Student: The target is a TetR-family transcriptional regulator from Archaeoglobales, possibly just one domain of it, and the binder is a nanobody. Residues are counted straight along each chain, not by an antibody numbering scheme.

Target sequence: MDSLFKKKLDRLVEIIEEDDLPFKSKDFKLGLLYGYYWAFIELFFSRKPNEEEKRDFVKYIENLKFKA

Starting nanobody: QVQLVESGGGLVQAGGSLRLSCAASGRTSDIKSMGWFRQAQGKEREFVATITLKFGIEYYTNSVKGRFTISRDDATNTVYLQMNSLKPEDTAIYYCAALVIRPFGSPPRGGYPYYWGQGTQVTVSS

Predicted structure:
Amino acid sequence: MDSLFKKKLDRLVEIIEEDDLPFKSKDFKLGLLYGYYWAFIELFFSRKPNEEEKRDFVKYIENLKFKA
Amino acid sequence: QVQLVESGGGLVQAGGSLRLSCAASGRTSDIKSMGWFRQAQGKEREFVATITLKFGIEYYTNSVKGRFTISRDDATNTVYLQMNSLKPEDTAIYYCAALVIRPFGSPPRGGYPYYWGQGTQVTVSS
């Protein structure tokens, strides 16, 4: 994953975790992140994701931890 | 600044199909993706599907892959959710969501970059 892109994504995750969201569940927070990730791919790279970027997303989500 | 109106919900038997629509109005030029969440009674809202508005990148939650298809009308800022092979477990209020990202805007807080519709009820009888 591109290092600048990852830094921005990590910052968005921090904001989602720190925010006073109407729902606290992991599934809701992940849902917000799914929309952001693909929109950011589109904005940052101005193209469809390649297979490496799709795998990077899966790895990022698998390693992601939200406080319960 | 953005209003979302869902339609197409209703009562359907298991195995049946429904097509939901969500029309966006207002300041729609900054919408970067649209999608669907759902909320079953007694549960928190959960993600269903999303589509980006420039290249049409789709993403689905695992439980609906192969059964639900998100699509869009490029001209009208309208998205659709085609729901096939419906199960009683799909019963929920379905909410349209729109993600607004400004080129130099701050990251979202409190879900504010997400605009939500009022929801449409989908009930799947066994």
């Amino acid at each position: 994953m591109d290092s600048l892109f990852k830094k921005k994504l990590d910052r968005l995750v921090e904001i989602i975790e720190e925010d006073d969201l109407p729902f606290k569940s992991k599934d809701f927070k992940l849902g917000l992140l799914y929309g952001y990730y693909w929109a950011f791919i589109e904005l940052f790279f101005s193209r469809k994701p390649n297979e490496e970027e799709k795998r990077d997303f899966v790895k990022y989500i698998e390693n992601l931890k939200f406080k319960a | 600044q953005v209003q979302l109106v869902e339609s197409g919900g209703g009562l359907v038997q298991a195995g049946g199909s429904l097509r939901l629509s969500c029309a966006a109005s207002g300041r729609t030029s900054d919408i970067k993706s649209m999608g669907w969440f759902r909320q079953a009674q007694g549960k928190e809202r959960e993600f269903v599907a999303t589509i980006t508005l420039k290249f049409g990148i789709e993403y689905y939650t695992n439980s609906v892959k192969g059964r639900f298809t998100i699509s869009r009308d490029d001209a009208t800022n309208t998205v659709y959710l085609q729901m096939n092979s419906l199960k009683p477990e799909d019963t929920a209020i379905y909410y349209c969501a729109a993600l607004v990202i400004r080129p130099f805007g701050s990251p979202p807080r409190g879900g504010y970059p997400y605009y939500w519709g009022q929801g449409t009820q989908v009930t799947v009888s066994s």

How does this starting design sit on the target?

Tutor: The nanobody lies against a helical surface rich in aromatic and greasy residues, and three of its regions share the work. In CDR2, T52, K54, F55, I57 and Y59 gather around the target's W38 and E42, with F55 reaching on to S46, R47 and K48. In CDR3, L99 and I101 rest on the target's Y36, while the side chain of Y114 hydrogen-bonds to the backbone of L32. The framework helps too: binder F37, R45 and W116 cover the target's F28, and E44 hydrogen-bonds to S25. One awkward spot is binder E46, whose negative charge lies near the target's D27.

Everything here, structures and outcomes alike, comes from a model's predictions; no experiment has checked it.

Student: Let me start at the end of CDR2. What happens with Y to L at position 59?

Tutor: Computed binding goes down, so the starting design remains the running best. Y59 lies against the target's Y34, W38 and F57. Leucine still touches Y34 and W38 but loses F57. A likely reason is that leucine has no aromatic ring to offer this aromatic cluster.

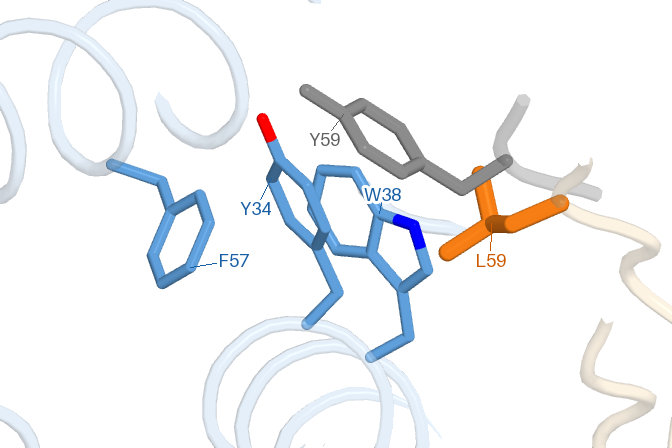
Y to L at position 59, with the old side chain in gray, the new one in orange and the target's Y34, W38 and F57 in blue. Throughout, dashed lines are the polar contacts of just the one model drawn; the text goes by what most predictions agree on, which may be fewer bonds.

Student: Now a pair: T to N at position 52 in CDR2, with Y to K at position 114 in CDR3.

Tutor: Predicted affinity falls sharply, and neither edit is kept. T52 packs against the target's W38 and E42 and hydrogen-bonds to E42; Y114 covers L32 and Y36 and holds the backbone of L32. The model can't place the edited binder with confidence, so its new contacts can't be read. Lysine may suit the greasy L32 and Y36 poorly, but the two edits came together and the blame can't be divided.

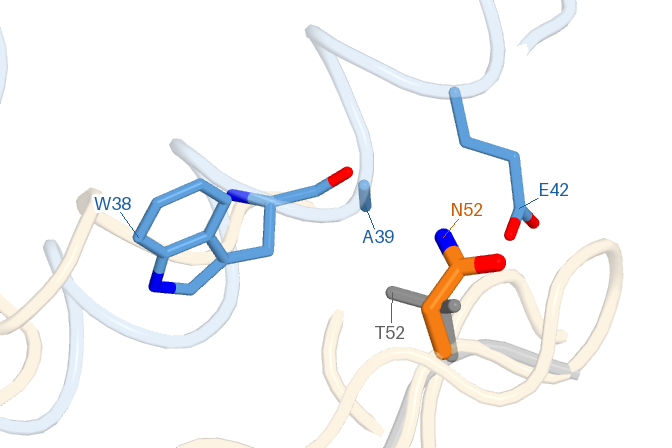
T to N at position 52, laid onto the earlier design's pose, near the target's W38, A39 and E42.

Student: What about F to T at position 55, in the middle of CDR2?

Tutor: Predicted binding is weaker, and phenylalanine stays. F55 spreads over the target's E42, S46, R47 and K48, and its backbone hydrogen-bonds to E42. With threonine, the model has no dependable placement for the binder. This is a single edit, so the loss belongs to it; threonine probably offers too little surface to replace the ring.

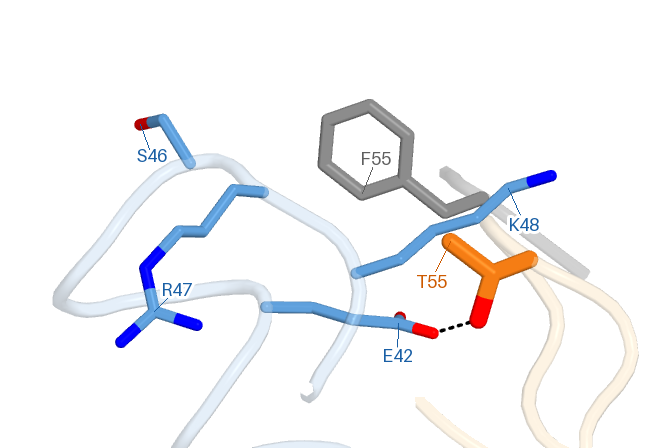
F to T at position 55, with the target's E42, S46, R47 and K48.

Student: The same position again, in a pair: F to N at position 55 and I to K at position 57.

Tutor: This candidate does much worse in predicted affinity, and the running best is unchanged. F55 has the broad contact just described, and I57 packs on the target's W38 and P49. Both greasy side chains become polar, which plausibly costs packing, though the interface is again too uncertain to show how. The pair doesn't reveal which edit hurts more.

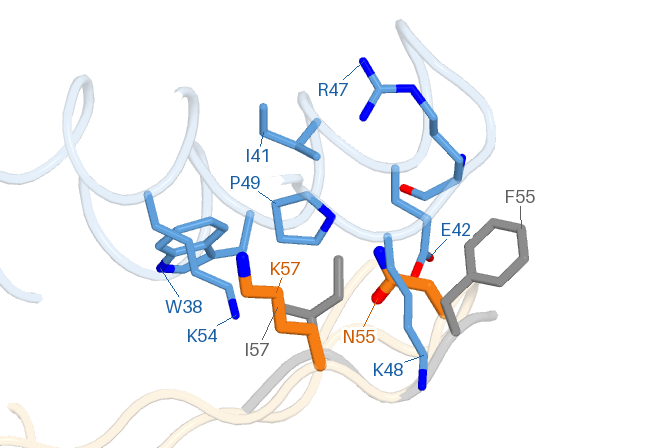
F to N at position 55 and I to K at position 57, laid onto the earlier design's pose, near the target's W38, E42, R47, K48 and P49.

Student: Then T to W at position 52, together with L to S at position 53.

Tutor: A large drop in computed binding, so both are discarded. T52 sits snugly on the target's W38 and E42, whereas L53 only grazes E42. The prediction gives no reliable view of the edited interface. Tryptophan's bulk may be hard to fit where threonine sat, but that is a guess, because position 53 changed too.

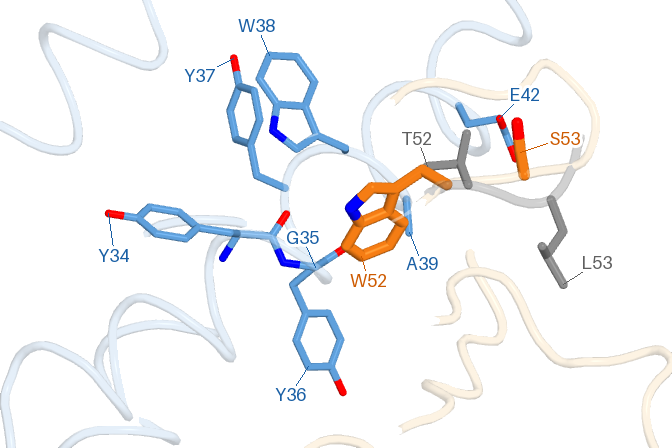
T to W at position 52 and L to S at position 53, laid onto the earlier design's pose, near the target's Y34, W38, A39 and E42.

Student: And T to I at position 52 with K to I at position 54?

Tutor: Predicted binding is far weaker, and the starting design still leads. Both original residues meet the target's acidic E42: T52 through a hydrogen bond and packing, K54 through its backbone and packing. Two isoleucines remove a polar group and a positive charge beside that acid, which may explain the fall. The model doesn't settle on a trustworthy pose, and the edits can't be separated.

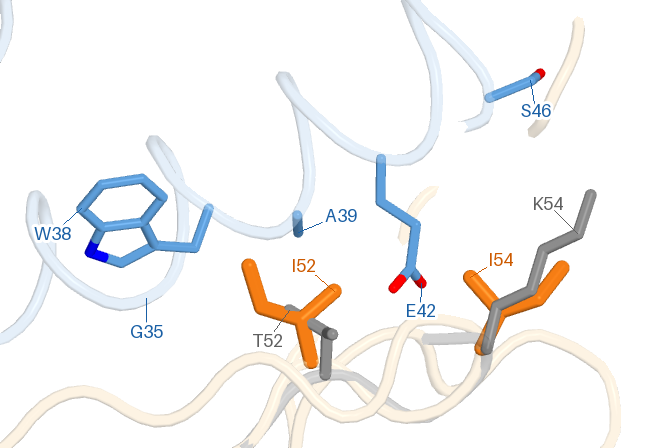
T to I at position 52 and K to I at position 54, laid onto the earlier design's pose, near the target's W38, A39, E42 and S46.

Student: Next, T to N at position 50, where CDR2 begins, with F to W at position 55.

Tutor: Computed binding hardly moves, so the running best is kept. Position 50 only brushes the target's Y34 and G35, before and after. W55 keeps the backbone hydrogen bond to E42 and the packing on E42, R47 and K48, adding I41 and P49 but giving up S46. One aromatic seems able to stand in for another here, though a small effect from position 50 could be hidden.

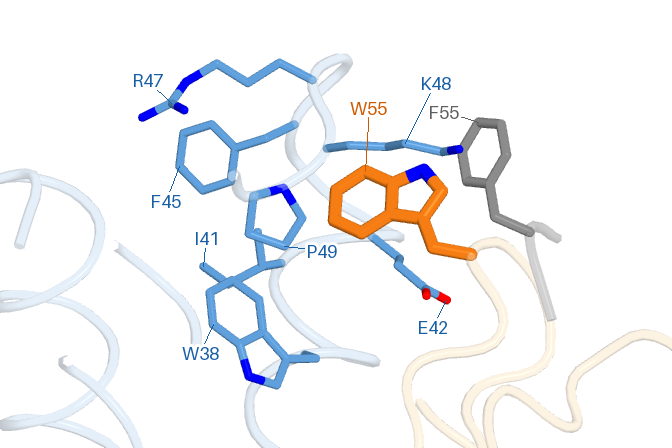
F to W at position 55, with the target's I41, E42, R47, K48 and P49.

Student: Another CDR2 pair: T to A at position 52 and I to T at position 57.

Tutor: Predicted affinity rises, and both edits are carried forward in a new running best. A52 gives up threonine's hydrogen bond to E42 but packs on the target's W38, A39 and E42. T57 still covers W38 and P49, and now hydrogen-bonds to E42 through both side chain and backbone. The polar link to the acid has in effect moved from position 52 to 57, which may be why the pair works; neither edit can claim the gain alone.

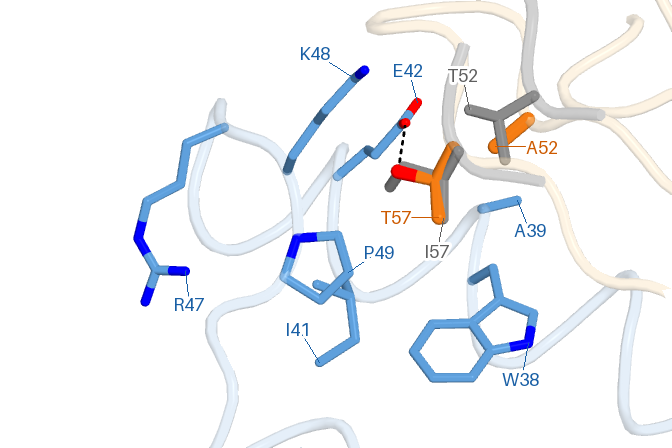
T to A at position 52 and I to T at position 57, with the target's W38, A39, E42 and P49.

Student: On that new background, what does R to L at position 109 in CDR3 do?

Tutor: Predicted binding stays about level, and arginine is retained. Neither side chain makes a steady contact with the target, so there is probably little to win or lose. Small shifts elsewhere, such as P113 reaching the target's L12 while binder S33 drops its hydrogen bond to the backbone of G35, don't add up to a clear change.

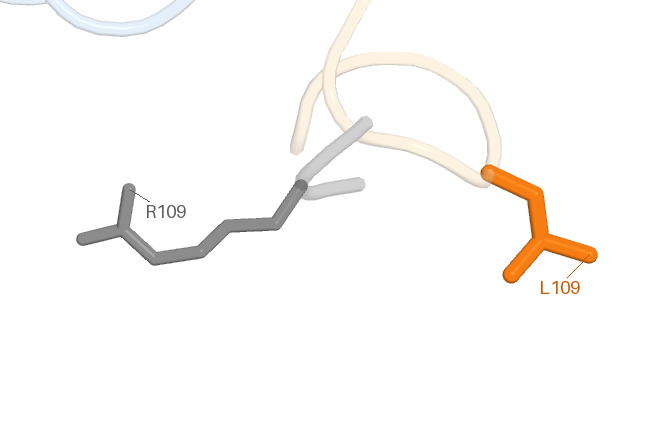
R to L at position 109, with the old binder laid onto the new pose and no target residue close enough to be drawn.

Student: Back to position 50, this time with T to V alone.

Tutor: Computed binding goes up, and V50 joins the running best. T50 packs on the target's Y34 and G35; V50 is seen only on G35. Threonine made no hydrogen bond to the target here, so a less polar side chain gives up little, but that doesn't account for a gain. Y59 picks up a hydrogen bond to Y34 while Y112 loses packing on L21 and L32, so the contacts leave the improvement partly unexplained.

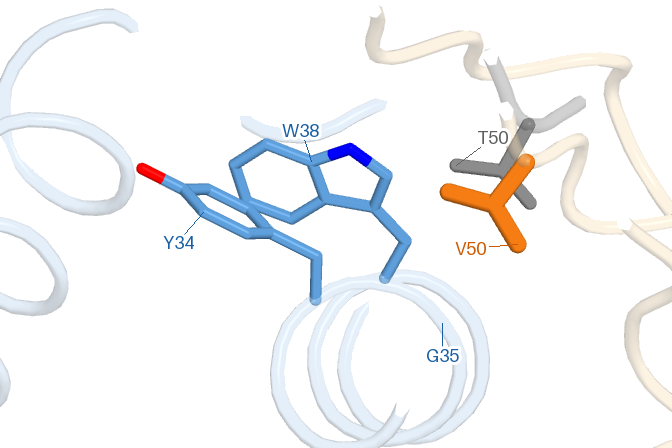
T to V at position 50, with the target's Y34, G35 and W38.

Student: What if Y to W at position 59 is paired with I to M at position 101 in CDR3?

Tutor: Predicted binding is stronger, and both edits enter the running best. Y59 touches only Y34 at this stage; W59 spans the target's Y34, W38, K54, F57 and V58. M101 keeps the contacts I101 had, on Y36 and F40. A larger aromatic among aromatic neighbors is a plausible source of the gain, but methionine's share is unknown.

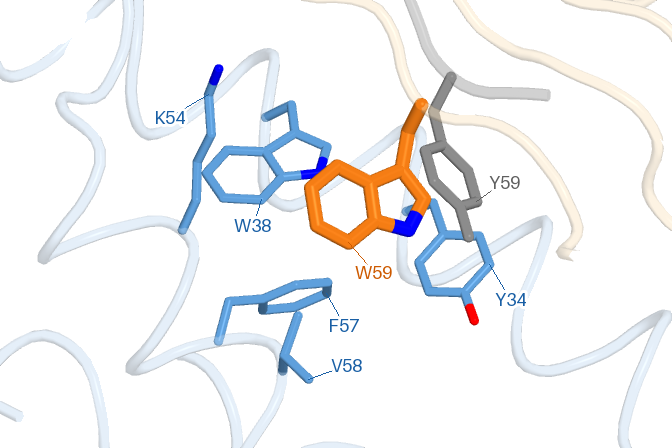
Y to W at position 59, with the target's Y34, W38, K54, F57 and V58.

Student: And G to A at position 110, in CDR3?

Tutor: No real change in predicted affinity, so glycine stays. G110 just grazes the target's D19, and alanine adds only a light touch on I15. One extra methyl group at the margin probably has little to act on.

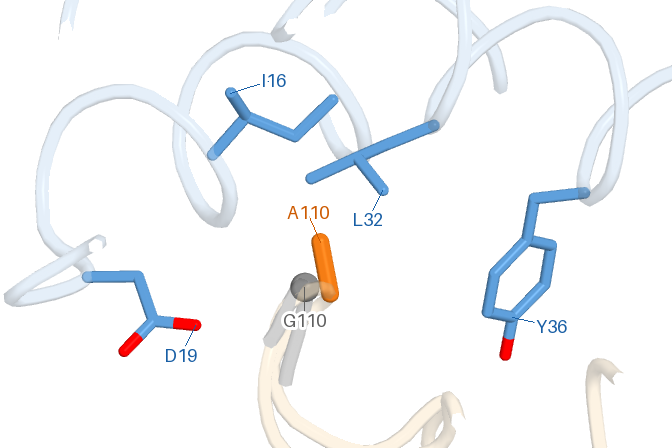
G to A at position 110, with the target's I16, D19, L32 and Y36.

Student: Position 57 now holds threonine. How about T to W there?

Tutor: Computed binding drops steeply, and T57 remains. Tryptophan still packs on the target's W38 and P49 and adds K54, but both hydrogen bonds to E42 vanish, along with the packing on it. The likely lesson is that extra aromatic surface doesn't repay the lost polar link to this acid. It is a single edit, so the fall is its own.

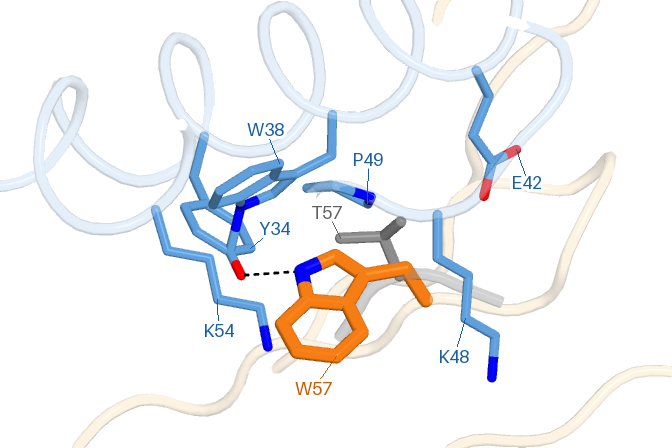
T to W at position 57, with the target's W38, E42, P49 and K54.

Student: Two CDR3 edits together: F to Y at position 104 and P to I at position 113.

Tutor: Predicted affinity rises, and this candidate becomes the running best with both edits. Yet neither new side chain holds a steady contact with the target; P113 had only skimmed Y36. The differences appear nearby: Y112 gains a hydrogen bond to the target's D19, and the backbone of R109 gains one to R11. The edits may act indirectly through the loop, but the contacts don't prove it or say which one matters.

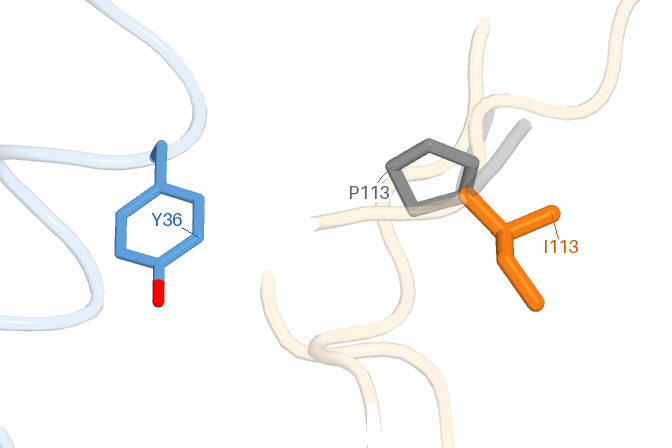
P to I at position 113, near the target's Y36.

Student: What follows from L to I at position 99 with Y to F at position 112?

Tutor: Predicted binding is weaker, and neither edit is adopted. I99 still packs on the target's Y36 and adds G35. F112 keeps I15, I16 and Y36 and gains L12, but without its hydroxyl it loses the hydrogen bond to D19. That loss is a reasonable suspect, though backbone hydrogen bonds from R109 and G110 disappear too, and position 99 changed as well.

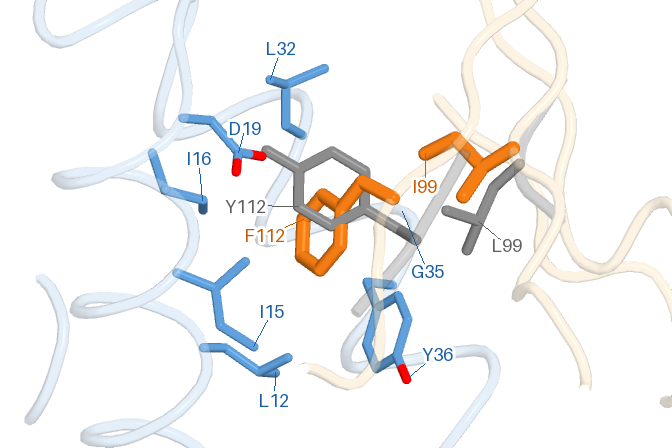
L to I at position 99 and Y to F at position 112, with the target's I15, I16, D19, G35 and Y36.

Student: Now F to Q at position 55 alongside M to V at position 101.

Tutor: The computed result is far worse, and the running best holds. F55 covers the target's E42, S46 and R47, while M101 packs on Y36, A39, F40 and L43. With both changed, the predicted arrangement is too unsure to interpret. Swapping a ring for a polar chain is a plausible cost at 55, but valine's smaller reach at 101 may contribute.

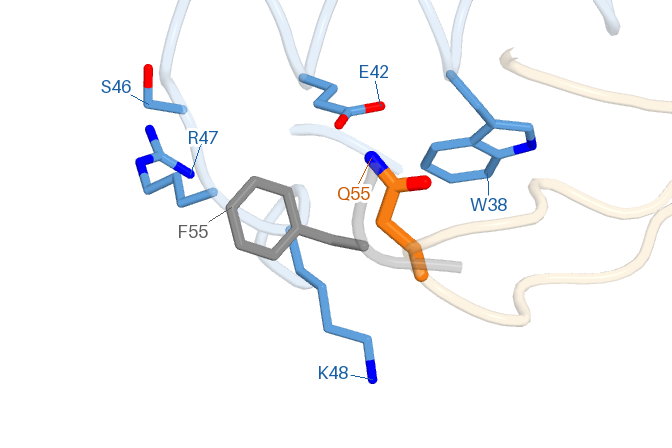
F to Q at position 55, with the target's W38, E42, S46, R47 and K48.

Student: And Y to Q at position 112, on its own?

Tutor: Predicted affinity falls, so tyrosine stays. Y112 packs on the target's I15, I16 and Y36 and hydrogen-bonds to D19; Q112 keeps no steady contact at all. Glutamine is polar but has no ring, which probably suits this greasy patch badly.

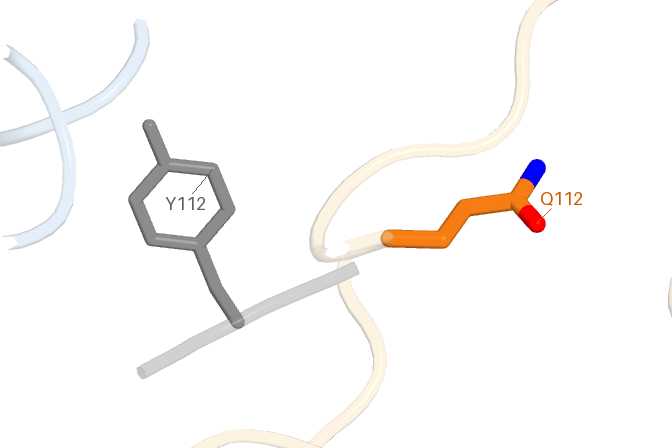
Y to Q at position 112, with the old binder laid onto the new pose and no target residue close enough to be drawn.

Student: So which design is the overall best?

Tutor: It is the candidate that brought in Y104 and I113, on top of V50, A52, T57, W59 and M101. Its predicted binding is far stronger than the starting design's.

Overall best nanobody: QVQLVESGGGLVQAGGSLRLSCAASGRTSDIKSMGWFRQAQGKEREFVAVIALKFGTEWYTNSVKGRFTISRDDATNTVYLQMNSLKPEDTAIYYCAALVMRPYGSPPRGGYIYYWGQGTQVTVSS

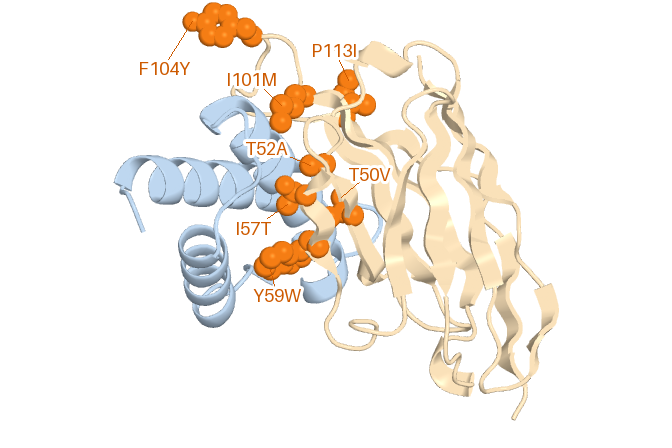
The whole final complex, with the target in pale blue, the nanobody in pale orange and the side chains that differ from the start as orange spheres.

Student: What does this target want from a binder?

Tutor: The predictions favor a CDR2 built around the target's W38 and E42. Position 55 wants a large aromatic: tryptophan roughly matches phenylalanine, while every polar replacement loses, though only threonine was tried alone. Position 59 also wants an aromatic; leucine alone is worse, and tryptophan does well in company with M101. Position 57 favors threonine, small and able to hydrogen-bond to E42, and tryptophan there is costly. Alanine works at 52 alongside T57, while asparagine, tryptophan and isoleucine all sit in losing pairs. Valine is favored at 50.

In CDR3, the predictions favor tyrosine at 112, where a ring meets I15, I16 and Y36 and a hydroxyl can reach D19. Greasy side chains at 99 and 101 suit the area around Y36, and Y114 looks worth keeping for its hold on L32, although its only test was paired. Positions 109 and 110 tolerate the small changes tried, and the benefit of Y104 with I113 is still unexplained.

What to avoid, then, is trading rings for polar chains at 55 or 112, or giving up the hydrogen bonds to E42 for bulk at 57.